An arginine on one of the target's helices sits at the centre of this site, next to a short beta strand and the loops on either side of it. The target is a BLUF domain-containing protein from an unclassified Roseibium, and the binder is a nanobody. All the structures and binding outcomes here come from computation, and none has been measured.

Target sequence: MTSLVYASHANNIDERKISDILEKARANNAKLDVSGVLLFNSAYFLQCLEGSRESVNELYQKILNDDRHSAPLILDYRSISERDYSQWSMGYIGESVRFENEVLRFSNSRRFQPYQMAGDGARAFLKAVASSCA

Starting nanobody: QVQLQESGGGLVQAGGSLRLSCAASGNIYRINIMGWYRQAPGKERELVAGITSGGSTNYADSVKGRFTISRDNAKNTVYLQMNSLKPEDTAVYYCAVDATPKDYRDVILNYWGQGTQVTVSS

Structure prediction before any mutation:
Amino acid sequence: MTSLVYASHANNIDERKISDILEKARANNAKLDVSGVLLFNSAYFLQCLEGSRESVNELYQKILNDDRHSAPLILDYRSISERDYSQWSMGYIGESVRFENEVLRFSNSRRFQPYQMAGDGARAFLKAVASSCA
Amino acid sequence: QVQLQESGGGLVQAGGSLRLSCAASGNIYRINIMGWYRQAPGKERELVAGITSGGSTNYADSVKGRFTISRDNAKNTVYLQMNSLKPEDTAVYYCAVDATPKDYRDVILNYWGQGTQVTVSS
């Protein structure tokens, strides 16, 4: 099993675009037995995808071609033996200031700057925030 | 958490009808989208039908005209009326719900039912 964490710049994102992203992601992920979580904050996306190597790679190719974001950067890509998000085809965590302390735990400041996070730090941040919502 | 209670599956002869229901309960501030997926043996899971809180519907081409999705927002329940059933409709049918929990209004989480078997014999 594979886990991929990546960040990207959101392009002109509004509530309707988020709904469209989630609808497509959940349908595609259900088809491929992929699980994960998508976080949007400060004009950035941070996402984790879990599944077979083939399915995760297939989904990431679609992500690279999606014009609703730009500059996608893989932060962490590893083999896993168990999923963190097995219950969700795609959990979504939207804009909030309530996890500034979690940002500080895993980065140099309370500003969410996912491109500046270590890959294991970004993964742990996303898990901590997602766990608090479940 | 959110719990999904599915019902209405079973064995039916071709040309027959079934009605699936799925009730959502638990820590819910808002339900955004409700729907049904299915998975036949050896096949990928596919969307069958979805319905938004405002009543907008979406159907797979293979079921248009035969299946009708509806929801009761007061009961947080989604229904799938399946008419003119074919052996090709044989699958496990899963309820799927996108919901916002009470304590975290900035999130949308998706939930799956356990699945209910629909078998259409010829």

Numbering runs sequentially along each chain, without an antibody scheme. The arginine is target Arg26, which starts out in a salt bridge with binder Asp98. The binder's CDR3 makes most of the contacts, including backbone hydrogen bonds to target Tyr92 and Gly94. From the framework, Tyr37, Arg45 and Trp112 rest against target Ala30, while Glu44 pairs with target Lys31. All mutations are in the binder, each made on the current lead, which at first is the starting nanobody.

Asp98→Val/Asp106→His/Ile108→Thr is predicted to bind far worse. In the lead, the two aspartates form salt bridges with target Arg26 and Arg98 respectively, and Ile108 lies against target Leu22 and Tyr92. The mutant cannot be placed reliably on the target. Losing two charges while making a hydrophobic contact more polar is a plausible cause, but the effects cannot be separated.

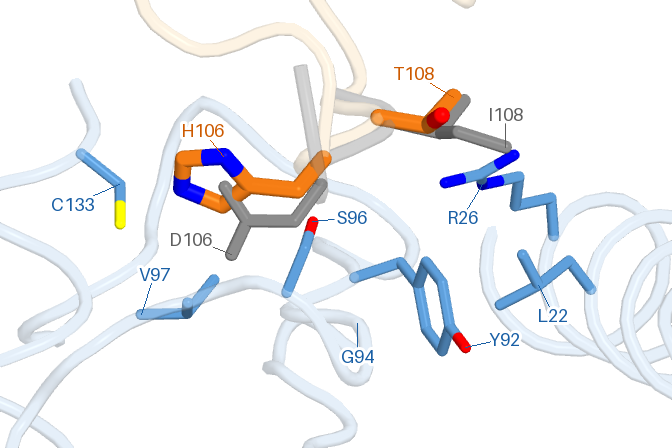
Asp106→His and Ile108→Thr near target Leu22, Arg26, Tyr92 and Ser96, with old side chains gray, new ones orange and target residues blue. Only one of the repeated predictions is pictured each time, with dashes for its possible hydrogen bonds; a bond that most other predictions lack is treated as absent in the text.

Ile108→Pro/Leu109→Tyr gives a large predicted loss. The Ile108 backbone hydrogen-bonds to target Arg26 and to the backbone of target Tyr92, while Leu109 sits against target Trp88. No dependable binding geometry emerges for the mutant. Proline has no amide hydrogen and may disrupt the backbone pairing, though the bulkier tyrosine could also contribute.

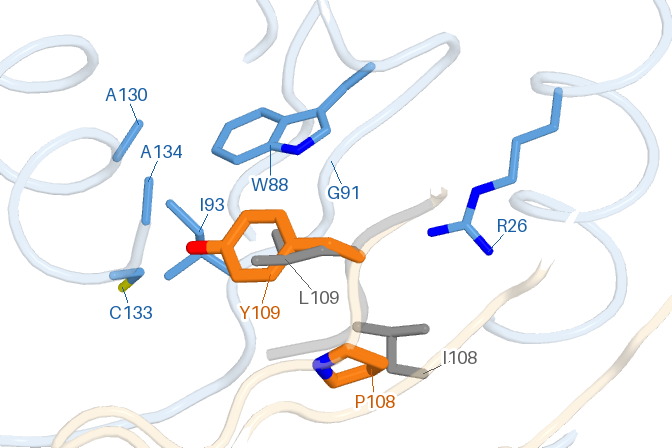
Ile108→Pro/Leu109→Tyr overlaid on the lead's pose, with target Arg26, Trp88, Gly91 and Ile93.

Leu109→Asp alone makes a much poorer predicted binder. Leucine offers a nonpolar surface to target Trp88, and with aspartate there the complex becomes uncertain. Burying a carboxylate against an indole ring would cost it its water without supplying a countercharge, which probably explains the loss.

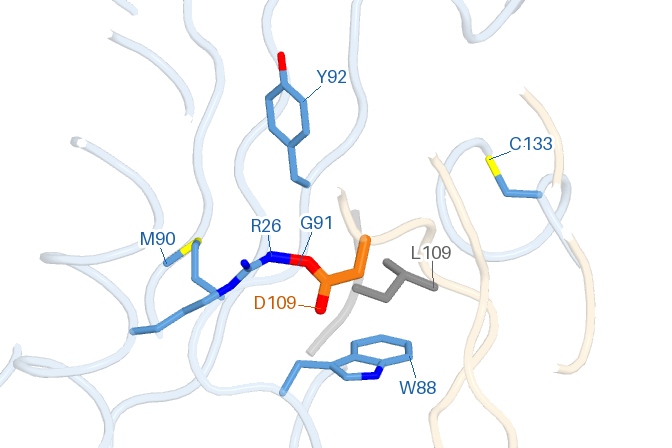
Leu109→Asp with target Arg26, Trp88, Met90 and Tyr92.

Tyr104→Arg/Asp106→Tyr is predicted to be very harmful. Tyr104 lies against target Arg98, Ser132 and Cys133 and hydrogen-bonds to the Ser132 backbone, while Asp106 pairs with that same arginine. The mutant's contacts are too uncertain to read, but removing an acid and adding a positive charge near target Arg98 could turn attraction into repulsion.

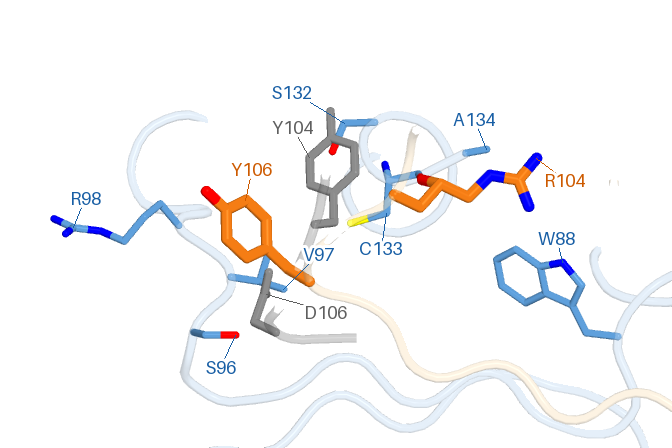
Tyr104→Arg/Asp106→Tyr with target Ser96, Arg98, Ser132 and Cys133.

With Val107→Lys, the nanobody is predicted to bind far worse. Valine touches target Ile93 and Cys133, whereas the lysine mutant finds no convincing placement. This nonpolar patch seems poorly suited to a long, charged side chain.

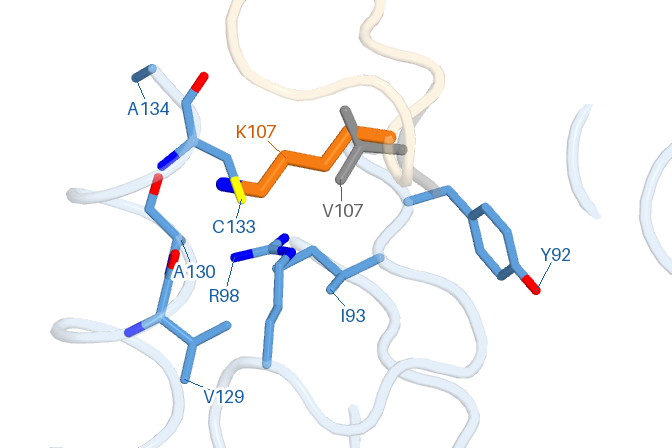
Val107→Lys overlaid on the lead's pose, with target Ile93, Arg98 and Cys133.

Asp98→Gly/Ile108→Ala/Asn110→Phe is a predicted loss. Asn110 nestles among target Arg26, Trp88 and Ser89 and hydrogen-bonds to the backbone of target Ser89 and Met90. A phenylalanine side chain cannot make those bonds, glycine gives up the Arg26 salt bridge, and alanine offers less surface to target Leu22 and Tyr92. Any of these could matter, and the mutant's structure is too uncertain to say which.

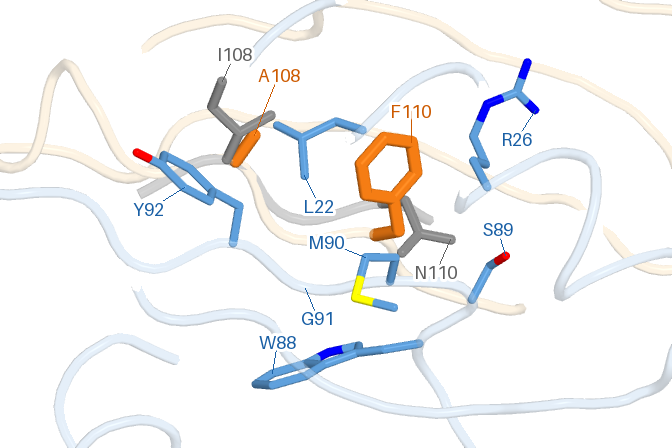
Ile108→Ala and Asn110→Phe with target Leu22, Arg26, Trp88, Ser89 and Tyr92.

Ser53→Arg/Asp98→Ser/Asn110→Asp is predicted to bind better and becomes the current lead. Asp110 keeps the asparagine's packing and its hydrogen bonds to the target backbone, and adds a salt bridge with target Arg26. Ser98 hydrogen-bonds to that arginine in place of the old salt bridge. The negative charge has effectively moved to where it can serve both the arginine and the loop, a likely source of the gain, although no mutant isolates it. Position 53, in CDR2, makes no consistent contact before or after.

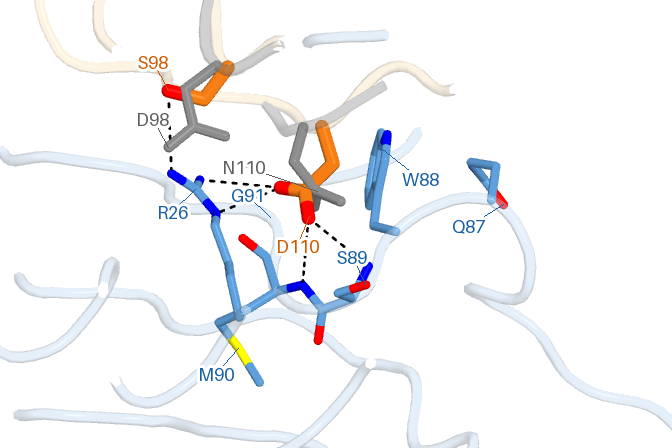
Asp98→Ser and Asn110→Asp with target Arg26, Trp88, Ser89 and Met90.

Tyr104→Phe/Leu109→Tyr is a much poorer predicted binder than this lead. Phenylalanine lacks the hydroxyl that presumably bonds Tyr104 to the backbone of target Ser132, and tyrosine at 109 may crowd target Trp88. No trustworthy complex is available to check either idea. Leu109→Tyr has now appeared in two large predicted losses, but both times with another mutation.

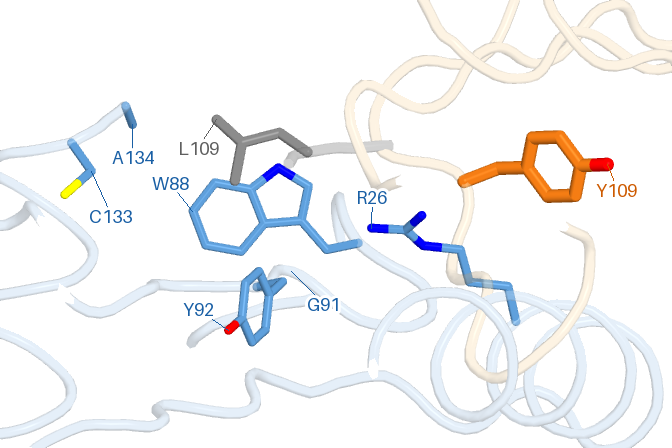
Leu109→Tyr overlaid on the lead's pose, with target Trp88, Gly91, Tyr92 and Cys133.

Ile33→Thr/Ser56→Arg brings a predicted gain, and both mutations are carried forward. Neither original residue has a stable contact. Afterwards, Thr33 in CDR1 just grazes target Glu23, Arg56 in CDR2 has no settled partner, and binder Ser98 loses its hydrogen bond to target Arg26. Extra positive charge in the vicinity of Glu23 might help, but these contacts do not really explain the result.

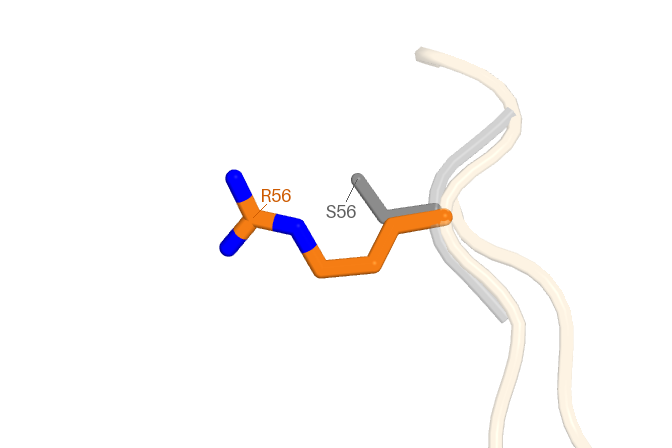
Ser56→Arg, with no target residue near enough to draw.

Asp103→Gly is predicted to be helpful and joins the current lead. Neither residue consistently touches the target, so the effect is presumably indirect. Glycine may let CDR3 turn more easily, or removing the charge may be favorable.

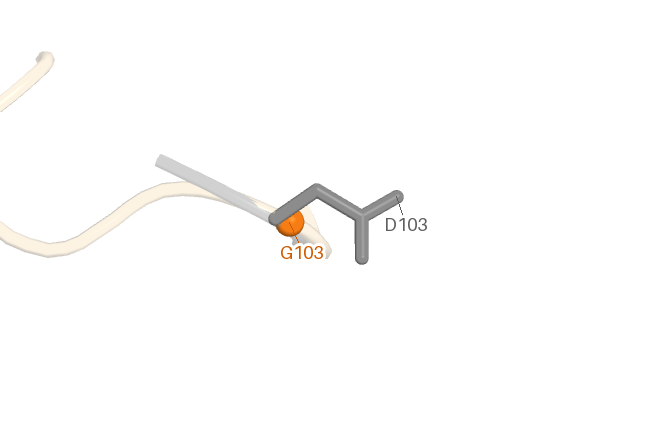
Asp103→Gly, with no target residue within drawing range.

Asp106→Gln is predicted to bind worse. In the current lead, Asp106 no longer pairs with target Arg98. It keeps its backbone bond to target Gly94 and hydrogen-bonds to the backbone of target Glu95 and Ser96, as well as to the Ser96 side chain. Glutamine retains most of this, but bonds to the serine side chain through its own backbone. A short carboxylate may simply fit this loop better than a longer, neutral amide.

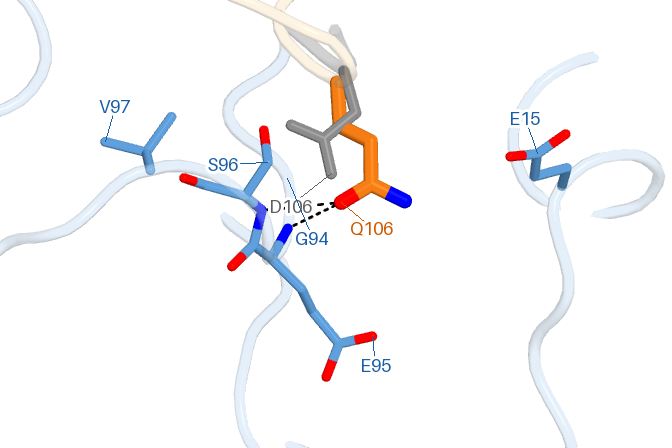
Asp106→Gln with target Gly94, Glu95, Ser96 and Val97.

For Val107→Met, the result is a large predicted loss. Methionine touches target Cys133 just as valine does in the current lead. Elsewhere, binder Tyr104 loses contact with target Val97, and binder Ser98 regains its bond to target Arg26. These small shifts hardly account for so large an effect, but together with the lysine result they suggest that position 107 needs to be compact as well as nonpolar.

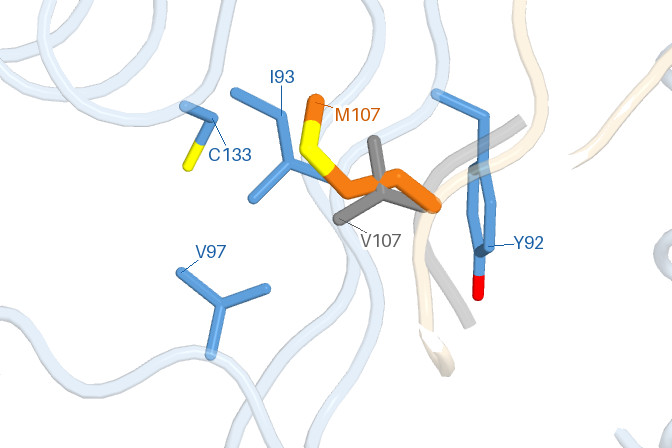
Val107→Met with target Tyr92, Ile93, Val97 and Cys133.

Asp110→Gly makes a poorer predicted binder. The salt bridge with target Arg26 and the hydrogen bonds to target Ser89 and Met90 disappear, leaving only glancing contacts. In the framework, Trp112 gains a contact with target Ser89, while Tyr37 loses one with target Ala27. This single mutation supports the view that the aspartate side chain is an anchor.

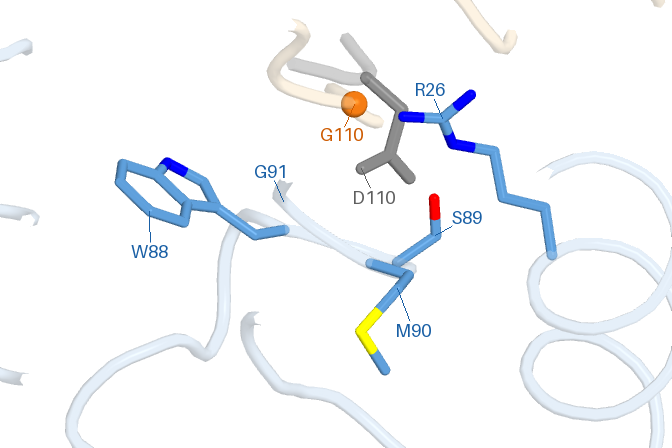
Asp110→Gly with target Arg26, Trp88, Ser89 and Met90.

Asp106→Phe is predicted to be severely harmful. Where aspartate makes a web of hydrogen bonds with the target loop from Gly94 to Ser96, this mutant has no reliable bound arrangement. A bulky ring with no polar atoms is probably a poor partner for that loop.

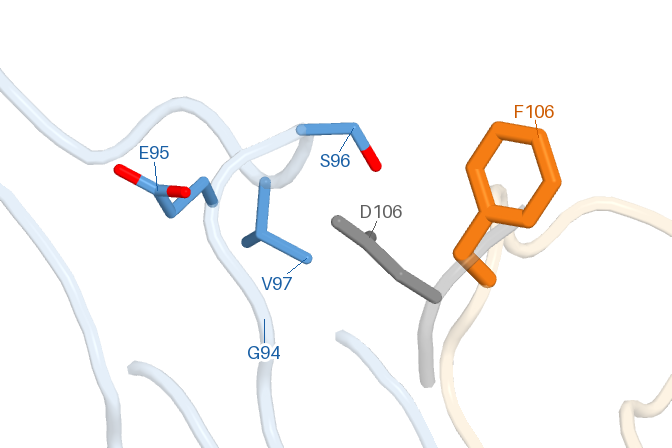
Asp106→Phe overlaid on the lead's pose, with target Gly94, Glu95, Ser96 and Val97.

Asp106→Thr is a predicted loss, so the lead stands. Threonine preserves the backbone pairing with target Gly94 and hydrogen-bonds along the same loop, including to Ser96, while binder Tyr104 loses contact with target Val97. As with glutamine, keeping hydrogen bonds seems to limit the damage without replacing aspartate's charge and shape.

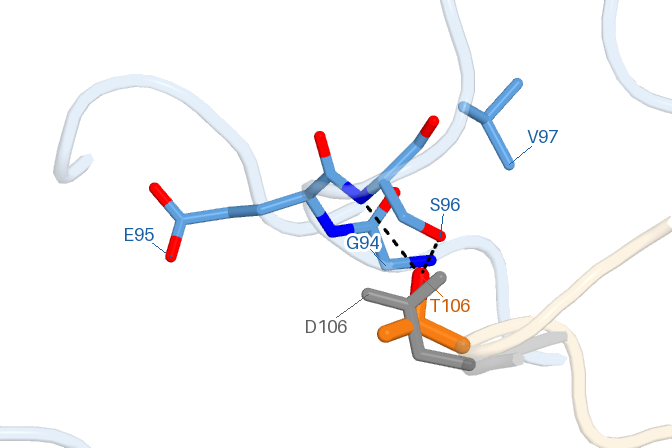
Asp106→Thr with target Gly94, Glu95, Ser96 and Val97.

The best design overall carries Ile33→Thr/Ser53→Arg/Ser56→Arg/Asp98→Ser/Asp103→Gly/Asn110→Asp and is predicted to bind far better than the start. Its interface is modelled with confidence and includes a salt bridge between binder Arg56 and target Glu23, which is not established when that mutation first appears.

Final nanobody: QVQLQESGGGLVQAGGSLRLSCAASGNIYRINTMGWYRQAPGKERELVAGITRGGRTNYADSVKGRFTISRDNAKNTVYLQMNSLKPEDTAVYYCAVSATPKGYRDVILDYWGQGTQVTVSS

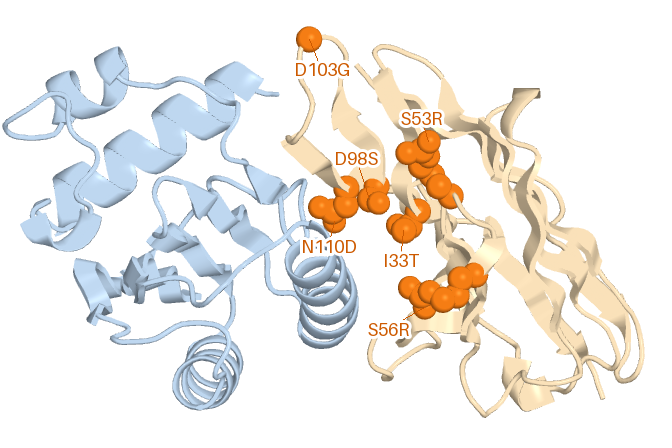
The final complex, with the target pale blue, the binder pale orange and side chains that differ from the start as orange spheres.

For this target, the predictions favor a CDR3 that pairs its backbone with target Tyr92 and Gly94 and has an aspartate at each end of that stretch. Binder Asp106 engages the target loop from Gly94 to Ser96, and Asp110 links target Arg26 with the backbone of Ser89 and Met90. Between them, the preference is for aliphatic side chains: a compact Val107 against target Cys133, Ile108 against target Leu22 and Tyr92, and Leu109 against target Trp88. Tyr104 also looks worth keeping, although it and Ile108 are only changed alongside other residues. Around this core, the predictions favor glycine at 103 and, less directly, an arginine within reach of target Glu23. They argue against long side chains at 107, an acid at 109, glycine at 110, neutral or especially aromatic replacements at 106, and probably proline within the paired backbone.